Q: How does a nanobody grip a surface that mixes charged side chains and small polar groups with scattered hydrophobic ones?

A: That is the problem at this site on the bacterial RNA-binding protein Hfq, where any polar group that gives up water needs a new partner. All structures and binding effects here are inferred by computation, not observed.

Q: The target sequence is: MAERSQHLQDQFLNAVRKQKISLTIFLVNGVKLTGIVSSFDNFCVLLRRDGHSQLVYKHAISTIMPSQAVQMFEGEESE

The starting nanobody, numbered sequentially along its chain, is: EVQLVESGGGVVQPGGSLRLSCVASRISVSLIFMAWYRQTPGNQRDWLATIETDGDTSYADSVKGRFTVSRDNAKNTVYLQMNSLRPEDTALYYCRDSAGQYWGQGTLVTVSS

Co-folded model of the target and the binder:
Amino acid sequence: MAERSQHLQDQFLNAVRKQKISLTIFLVNGVKLTGIVSSFDNFCVLLRRDGHSQLVYKHAISTIMPSQAVQMFEGEESE
Amino acid sequence: EVQLVESGGGVVQPGGSLRLSCVASRISVSLIFMAWYRQTPGNQRDWLATIETDGDTSYADSVKGRFTVSRDNAKNTVYLQMNSLRPEDTALYYCRDSAGQYWGQGTLVTVSS
């Protein structure tokens, strides 16, 4: 379960990072953030907004809402 | 590509009002945080106001109570209503996606007696 979750997260985060898609990130405590993903690892996402960076811990994130359609590349990693 | 176009600037006397418009294309204003900035020559752009995806608003202290940001999703437009204008509000005004990297040409507001 955790490993499958990680692969889908990585695919999504990488897609929005490469495509520079603006995100709204909803935290589990109800706070809303906006930004573009500049980098991420297994635990954290680095968001940029207005020339500033925020380090967001993945466990604090409830939902990520992209501002545009996200192209998860040609559908498949194996292709 | 996303485009945001500002309009509504002009010349107004102190104490007057103007409403600026920011029309978006290729992106929905309801899916982003939209922010207004202004810039005077030789200075950095100053943040003024933000409207969040759910409609929550926030303001810089310098404009709180005088400026109101709002949104019309049907017209894909964000507005900045500016009241009680002062000479120090003279600037080039920009809108942008708060997360985005793009700046438009802006719209000039001149407040002079």

What does the binder swap Arg96→Asn do?

A: Arg96, in CDR3, forms a salt bridge with target Asp50. The swap is predicted to be deleterious. No reliable pose emerges, plausibly because short, neutral asparagine cannot replace that pairing.

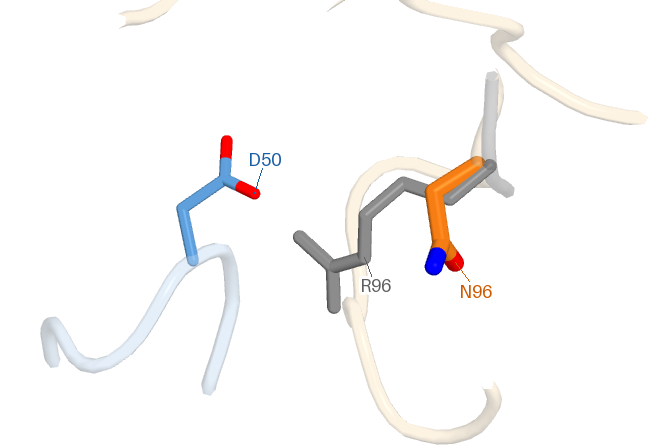
Arg96→Asn overlaid on the earlier pose near target Asp50, with the old side chain gray, the new orange and the target's residues blue. Dashes in these pictures mark polar contacts in a single prediction; the text counts only contacts that most of the models share.

Q: What about Ile32→Tyr, Asp54→Gln and Ala99→Met together?

A: Ile32 in CDR1 grazes target Ser22 and Ser67, Asp54 in CDR2 pairs with target Lys32, and Ala99 in CDR3 rests against target Ser22 and Gly35. This round is expected to reduce affinity. Its pose is uncertain, and either crowding or lost charge could be responsible.

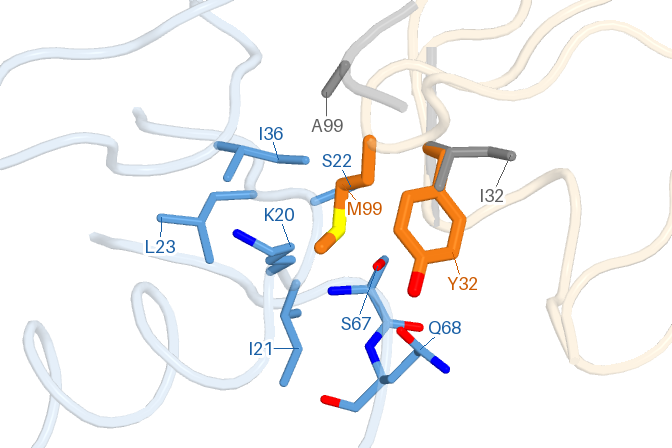
Ala99→Met and Ile32→Tyr on the earlier pose, near target Ser22, Ile36 and Ser67.

Q: And Glu52→Pro?

A: Glu52, in CDR2, also forms a salt bridge with target Lys32. Proline is computed to be unfavorable. Its contacts are unresolved, but it removes a charge and may distort the backbone.

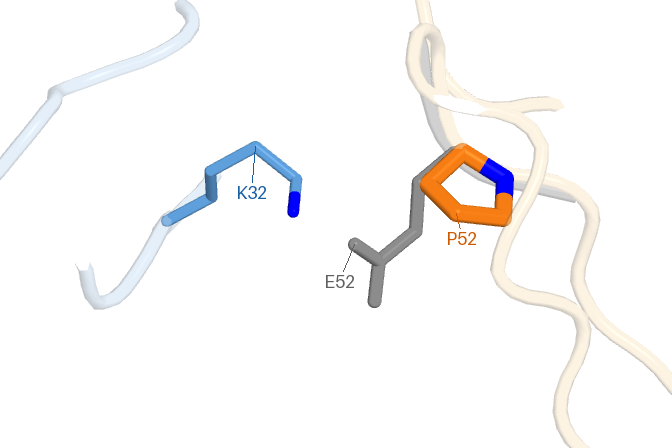
Glu52→Pro overlaid near target Lys32.

Q: How does Ser98→Asp fare?

A: Ser98, in CDR3, brushes target Thr34, Arg49 and Asp50. Aspartate is predicted to be deleterious, with no dependable placement. Repulsion from Asp50 may outweigh attraction to Arg49.

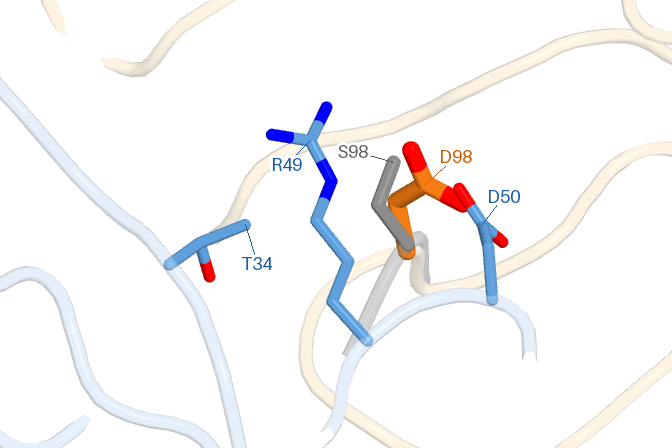
Ser98→Asp overlaid near target Thr34, Arg49 and Asp50.

Q: What happens with Asp54→Gly?

A: Asp54 lies against target Lys32 and complements its charge. Glycine is expected to reduce affinity. The binding mode is unclear; losing the carboxylate or loosening the loop could explain the cost.

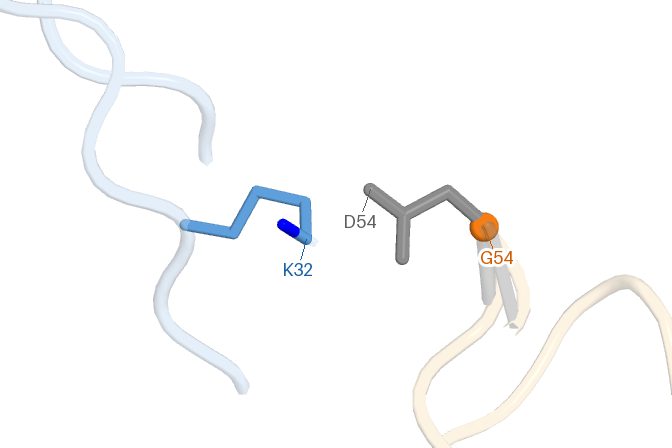
Asp54→Gly overlaid beside target Lys32.

Q: And Asp54→Leu?

A: Replacing the same partner of Lys32 is again computed to be unfavorable, without a trustworthy pose. Since leucine keeps bulk and glycine does not, lost charge is the likeliest shared cause.

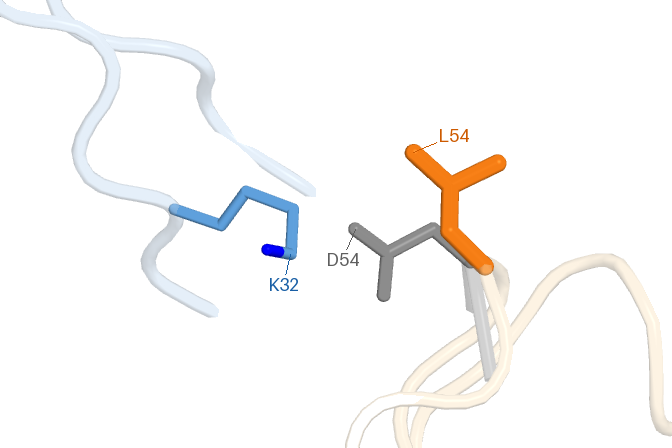
Asp54→Leu overlaid beside target Lys32.

Q: What does Thr53→Ile do?

A: Thr53, in CDR2, leans on target Met65. Isoleucine is predicted to be deleterious. Its position is uncertain, but threonine's hydroxyl or smaller size may matter despite the hydrophobic neighbor.

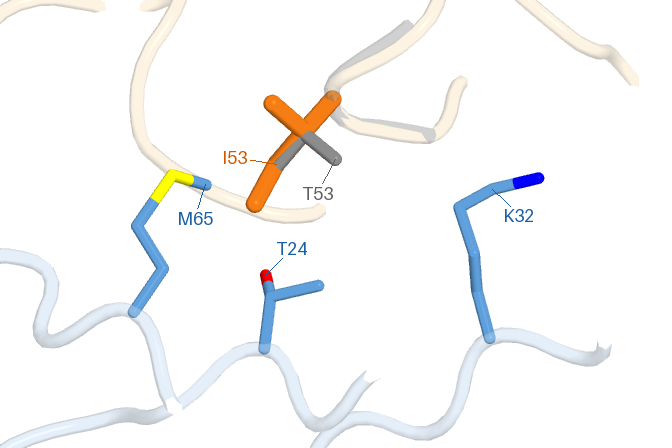
Thr53→Ile overlaid near target Thr24, Lys32 and Met65.

Q: How about Ile27→Val?

A: Ile27, in CDR1, sits against target Ser67. Affinity is expected to fall, and no clear pose results. Valine may be too short to preserve the packing. The starting sequence remains the working design.

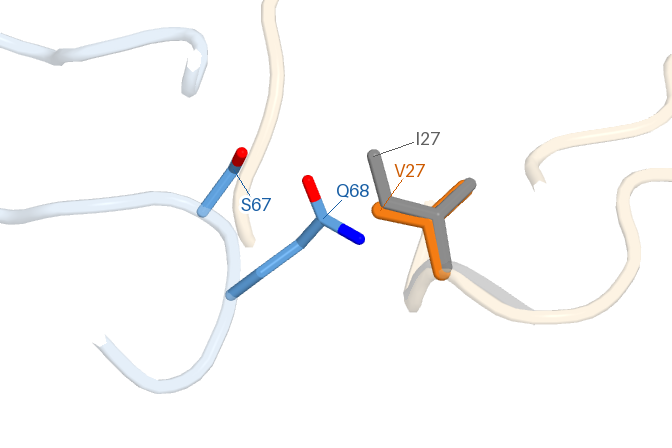
Ile27→Val overlaid near target Ser67 and Gln68.

Q: What of Arg26→Trp, Asp54→Arg and Asp97→Asn?

A: Arg26 in CDR1 skims target Gln68, Asp54 pairs with target Lys32, and Asp97 in CDR3 hydrogen-bonds to target Ser22. The combination is computed to be unfavorable, with unresolved contacts. Arginine could repel Lys32, though this round cannot separate the swaps.

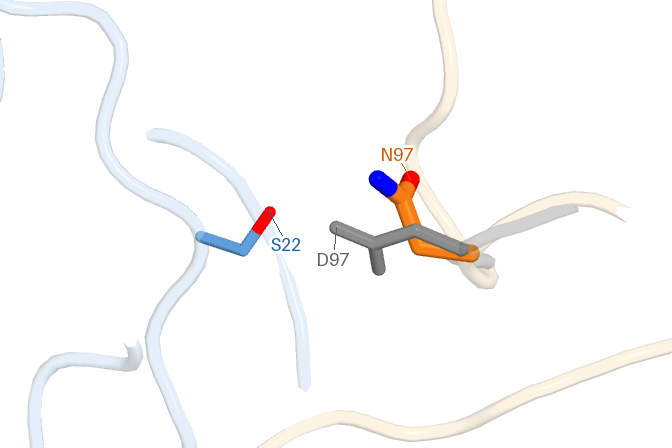
Asp97→Asn overlaid beside target Ser22.

Q: And Ala99→Val?

A: Ala99 nestles against target Ser22 and Gly35. Valine is predicted to be deleterious. It has no reliable placement, perhaps because a branched side chain needs more room than this spot offers.

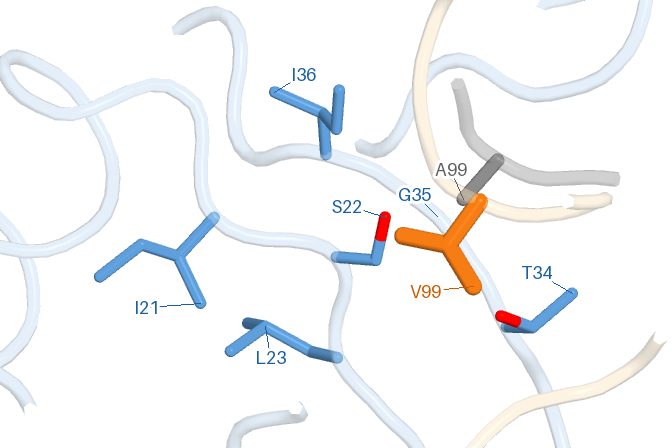
Ala99→Val overlaid near target Ser22, Thr34 and Gly35.

Q: How about Ile27→Leu?

A: This changes the residue resting on target Ser67. It is expected to enhance affinity greatly, and the variant becomes the working design.

Leu27 itself only grazes target Ser67 and Gln68, but its neighbors gain contacts. Binder Ser28 forms a backbone-to-backbone hydrogen bond with target Ser67, the backbone of binder Leu31 bonds to target Thr24, and binder Ile32 settles against target Ser22. Binder Thr53 loses its contact with target Met65. Leucine branches farther from the backbone than isoleucine or valine, which may let CDR1 seat itself better.

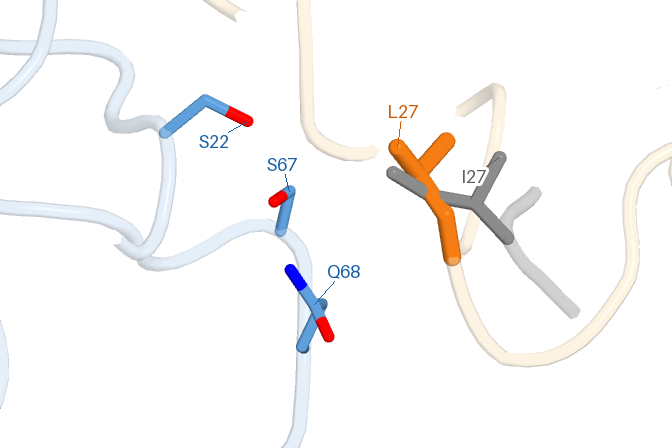
Ile27→Leu with target Ser22, Ser67 and Gln68.

Q: From there, what does Leu31→Gln do?

A: Besides its backbone bond to target Thr24, Leu31 in CDR1 presses against target Met65. Glutamine is computed to be strongly unfavorable. The pose becomes uncertain, possibly because an amide replaces hydrocarbon right beside methionine.

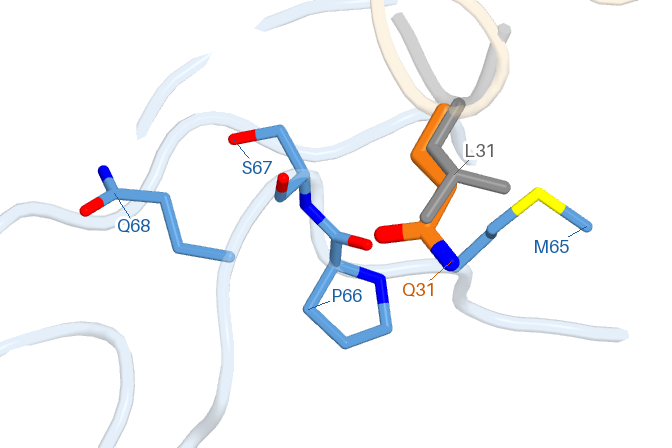
Leu31→Gln overlaid near target Met65, Pro66 and Ser67.

Q: What about Arg26→Trp, Leu27→Met and Phe33→Asn?

A: Arg26 and Leu27 lightly touch target Gln68, with Leu27 also reaching Ser67. Phe33 in CDR1 covers target Lys32 and Thr34. The round is predicted to be highly deleterious and gives no dependable pose. Losing the aromatic face could matter, as could reshaping the loop.

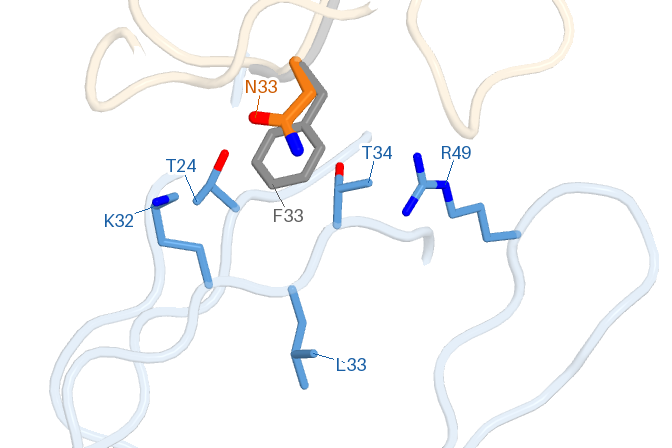
Phe33→Asn overlaid near target Lys32 and Thr34.

Q: And Leu27→Asn, Asp54→Arg and Ser98→Tyr?

A: Leu27 skims target Ser67 and Gln68, Asp54 pairs with target Lys32, and Ser98 brushes target Thr34, Arg49 and Asp50. These swaps are expected to reduce affinity sharply. With contacts unresolved, altered CDR1 packing, charge reversal and crowding are all candidates.

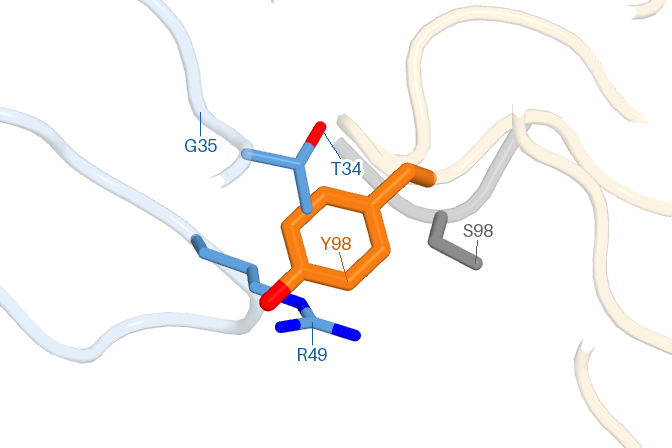
Ser98→Tyr overlaid near target Thr34, Gly35 and Arg49.

Q: What does Arg26→Thr do alone?

A: Arg26 makes only glancing contact with target Gln68. Threonine is computed to be strongly unfavorable, leaving no trustworthy pose. That slight contact does not explain so large an effect.

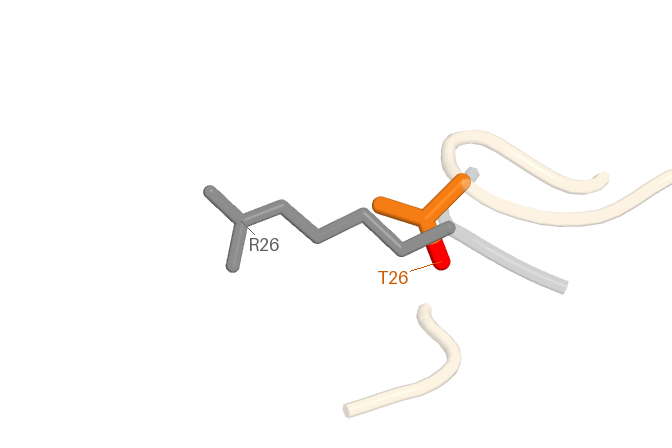
Arg26→Thr on the earlier pose, with no target residue close enough to draw.

Q: How do Glu52→Gln, Arg96→His and Ser98→Glu fare?

A: Glu52 and Arg96 form salt bridges with target Lys32 and Asp50 respectively, while Ser98 grazes target Thr34, Arg49 and Asp50. The set is predicted to be highly deleterious. Its geometry is unclear, but both bridges are probably weakened, and the new glutamate may repel Asp50. The working design still carries only Ile27→Leu.

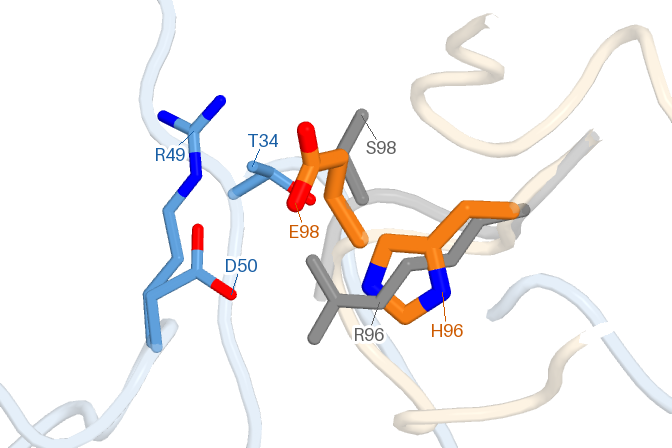
Ser98→Glu and Arg96→His overlaid near target Thr34, Arg49 and Asp50.

Q: What about Ser28→Thr, Leu31→Arg and Gln101→Asp?

A: Ser28 and Leu31 bond through their backbones to target Ser67 and Thr24 respectively, and Leu31 lies against target Met65. Gln101, in CDR3, has no steady target contact. This round is predicted to be beneficial, and all three swaps enter the working design.

Both backbone bonds persist. Arg31 stretches along target Met65, Pro66 and Ser67 and hydrogen-bonds to the Pro66 backbone, while Asp101 finds no lasting partner. Arginine's longer hydrocarbon stem may preserve packing that glutamine cannot, while its tip offers hydrogen bond donors. No variant isolates its contribution, however.

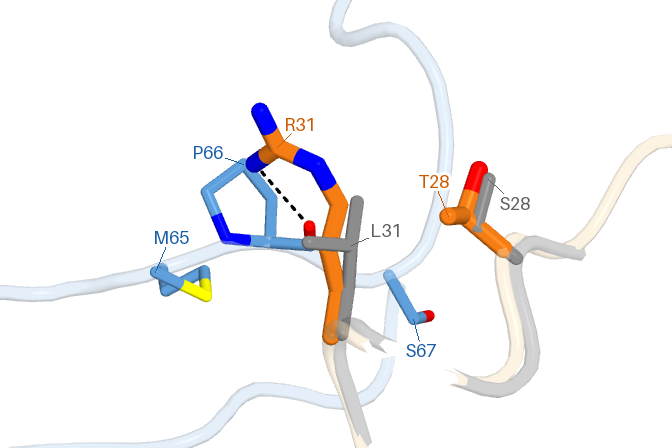
Leu31→Arg and Ser28→Thr with target Met65, Pro66 and Ser67.

Q: Which design is best overall?

A: The one carrying Ile27→Leu, Ser28→Thr, Leu31→Arg and Gln101→Asp. It is computed to be far more favorable than the start, with a confidently modelled interface. Its sequence is: EVQLVESGGGVVQPGGSLRLSCVASRLTVSRIFMAWYRQTPGNQRDWLATIETDGDTSYADSVKGRFTVSRDNAKNTVYLQMNSLRPEDTALYYCRDSAGDYWGQGTLVTVSS

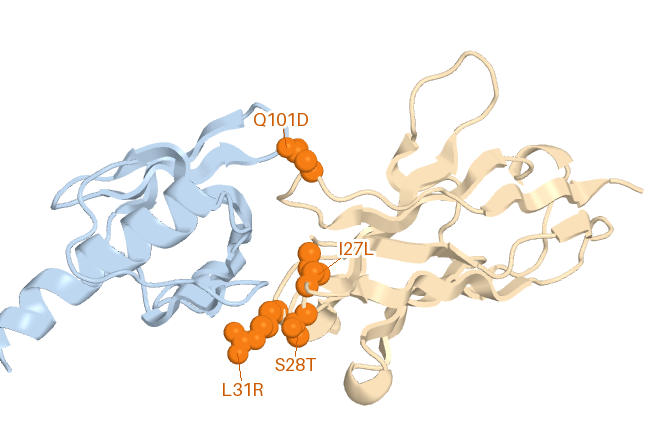
The final complex, with the target pale blue, the binder pale orange and side chains that differ from the start as orange spheres.

Q: What does this target want from a binder?

A: The predictions favor acidic binder residues at 52, 54 and 56 around target Lys32, with binder Phe33 alongside, and arginine at 96 facing target Asp50. Binder Thr53, Asp97 and Tyr102 supply hydrogen bonds to target Thr24, Ser22 and Gln68 respectively.

They also favor a CDR1 whose backbone reaches target Ser67 and Thr24, with arginine kept at 26, leucine at 27, and enough hydrocarbon at 31 to lie against target Met65. They argue against removing the salt bridges, putting an acid at 98, enlarging Ala99, or using threonine at 26, valine at 27, glutamine at 31 or isoleucine at 53.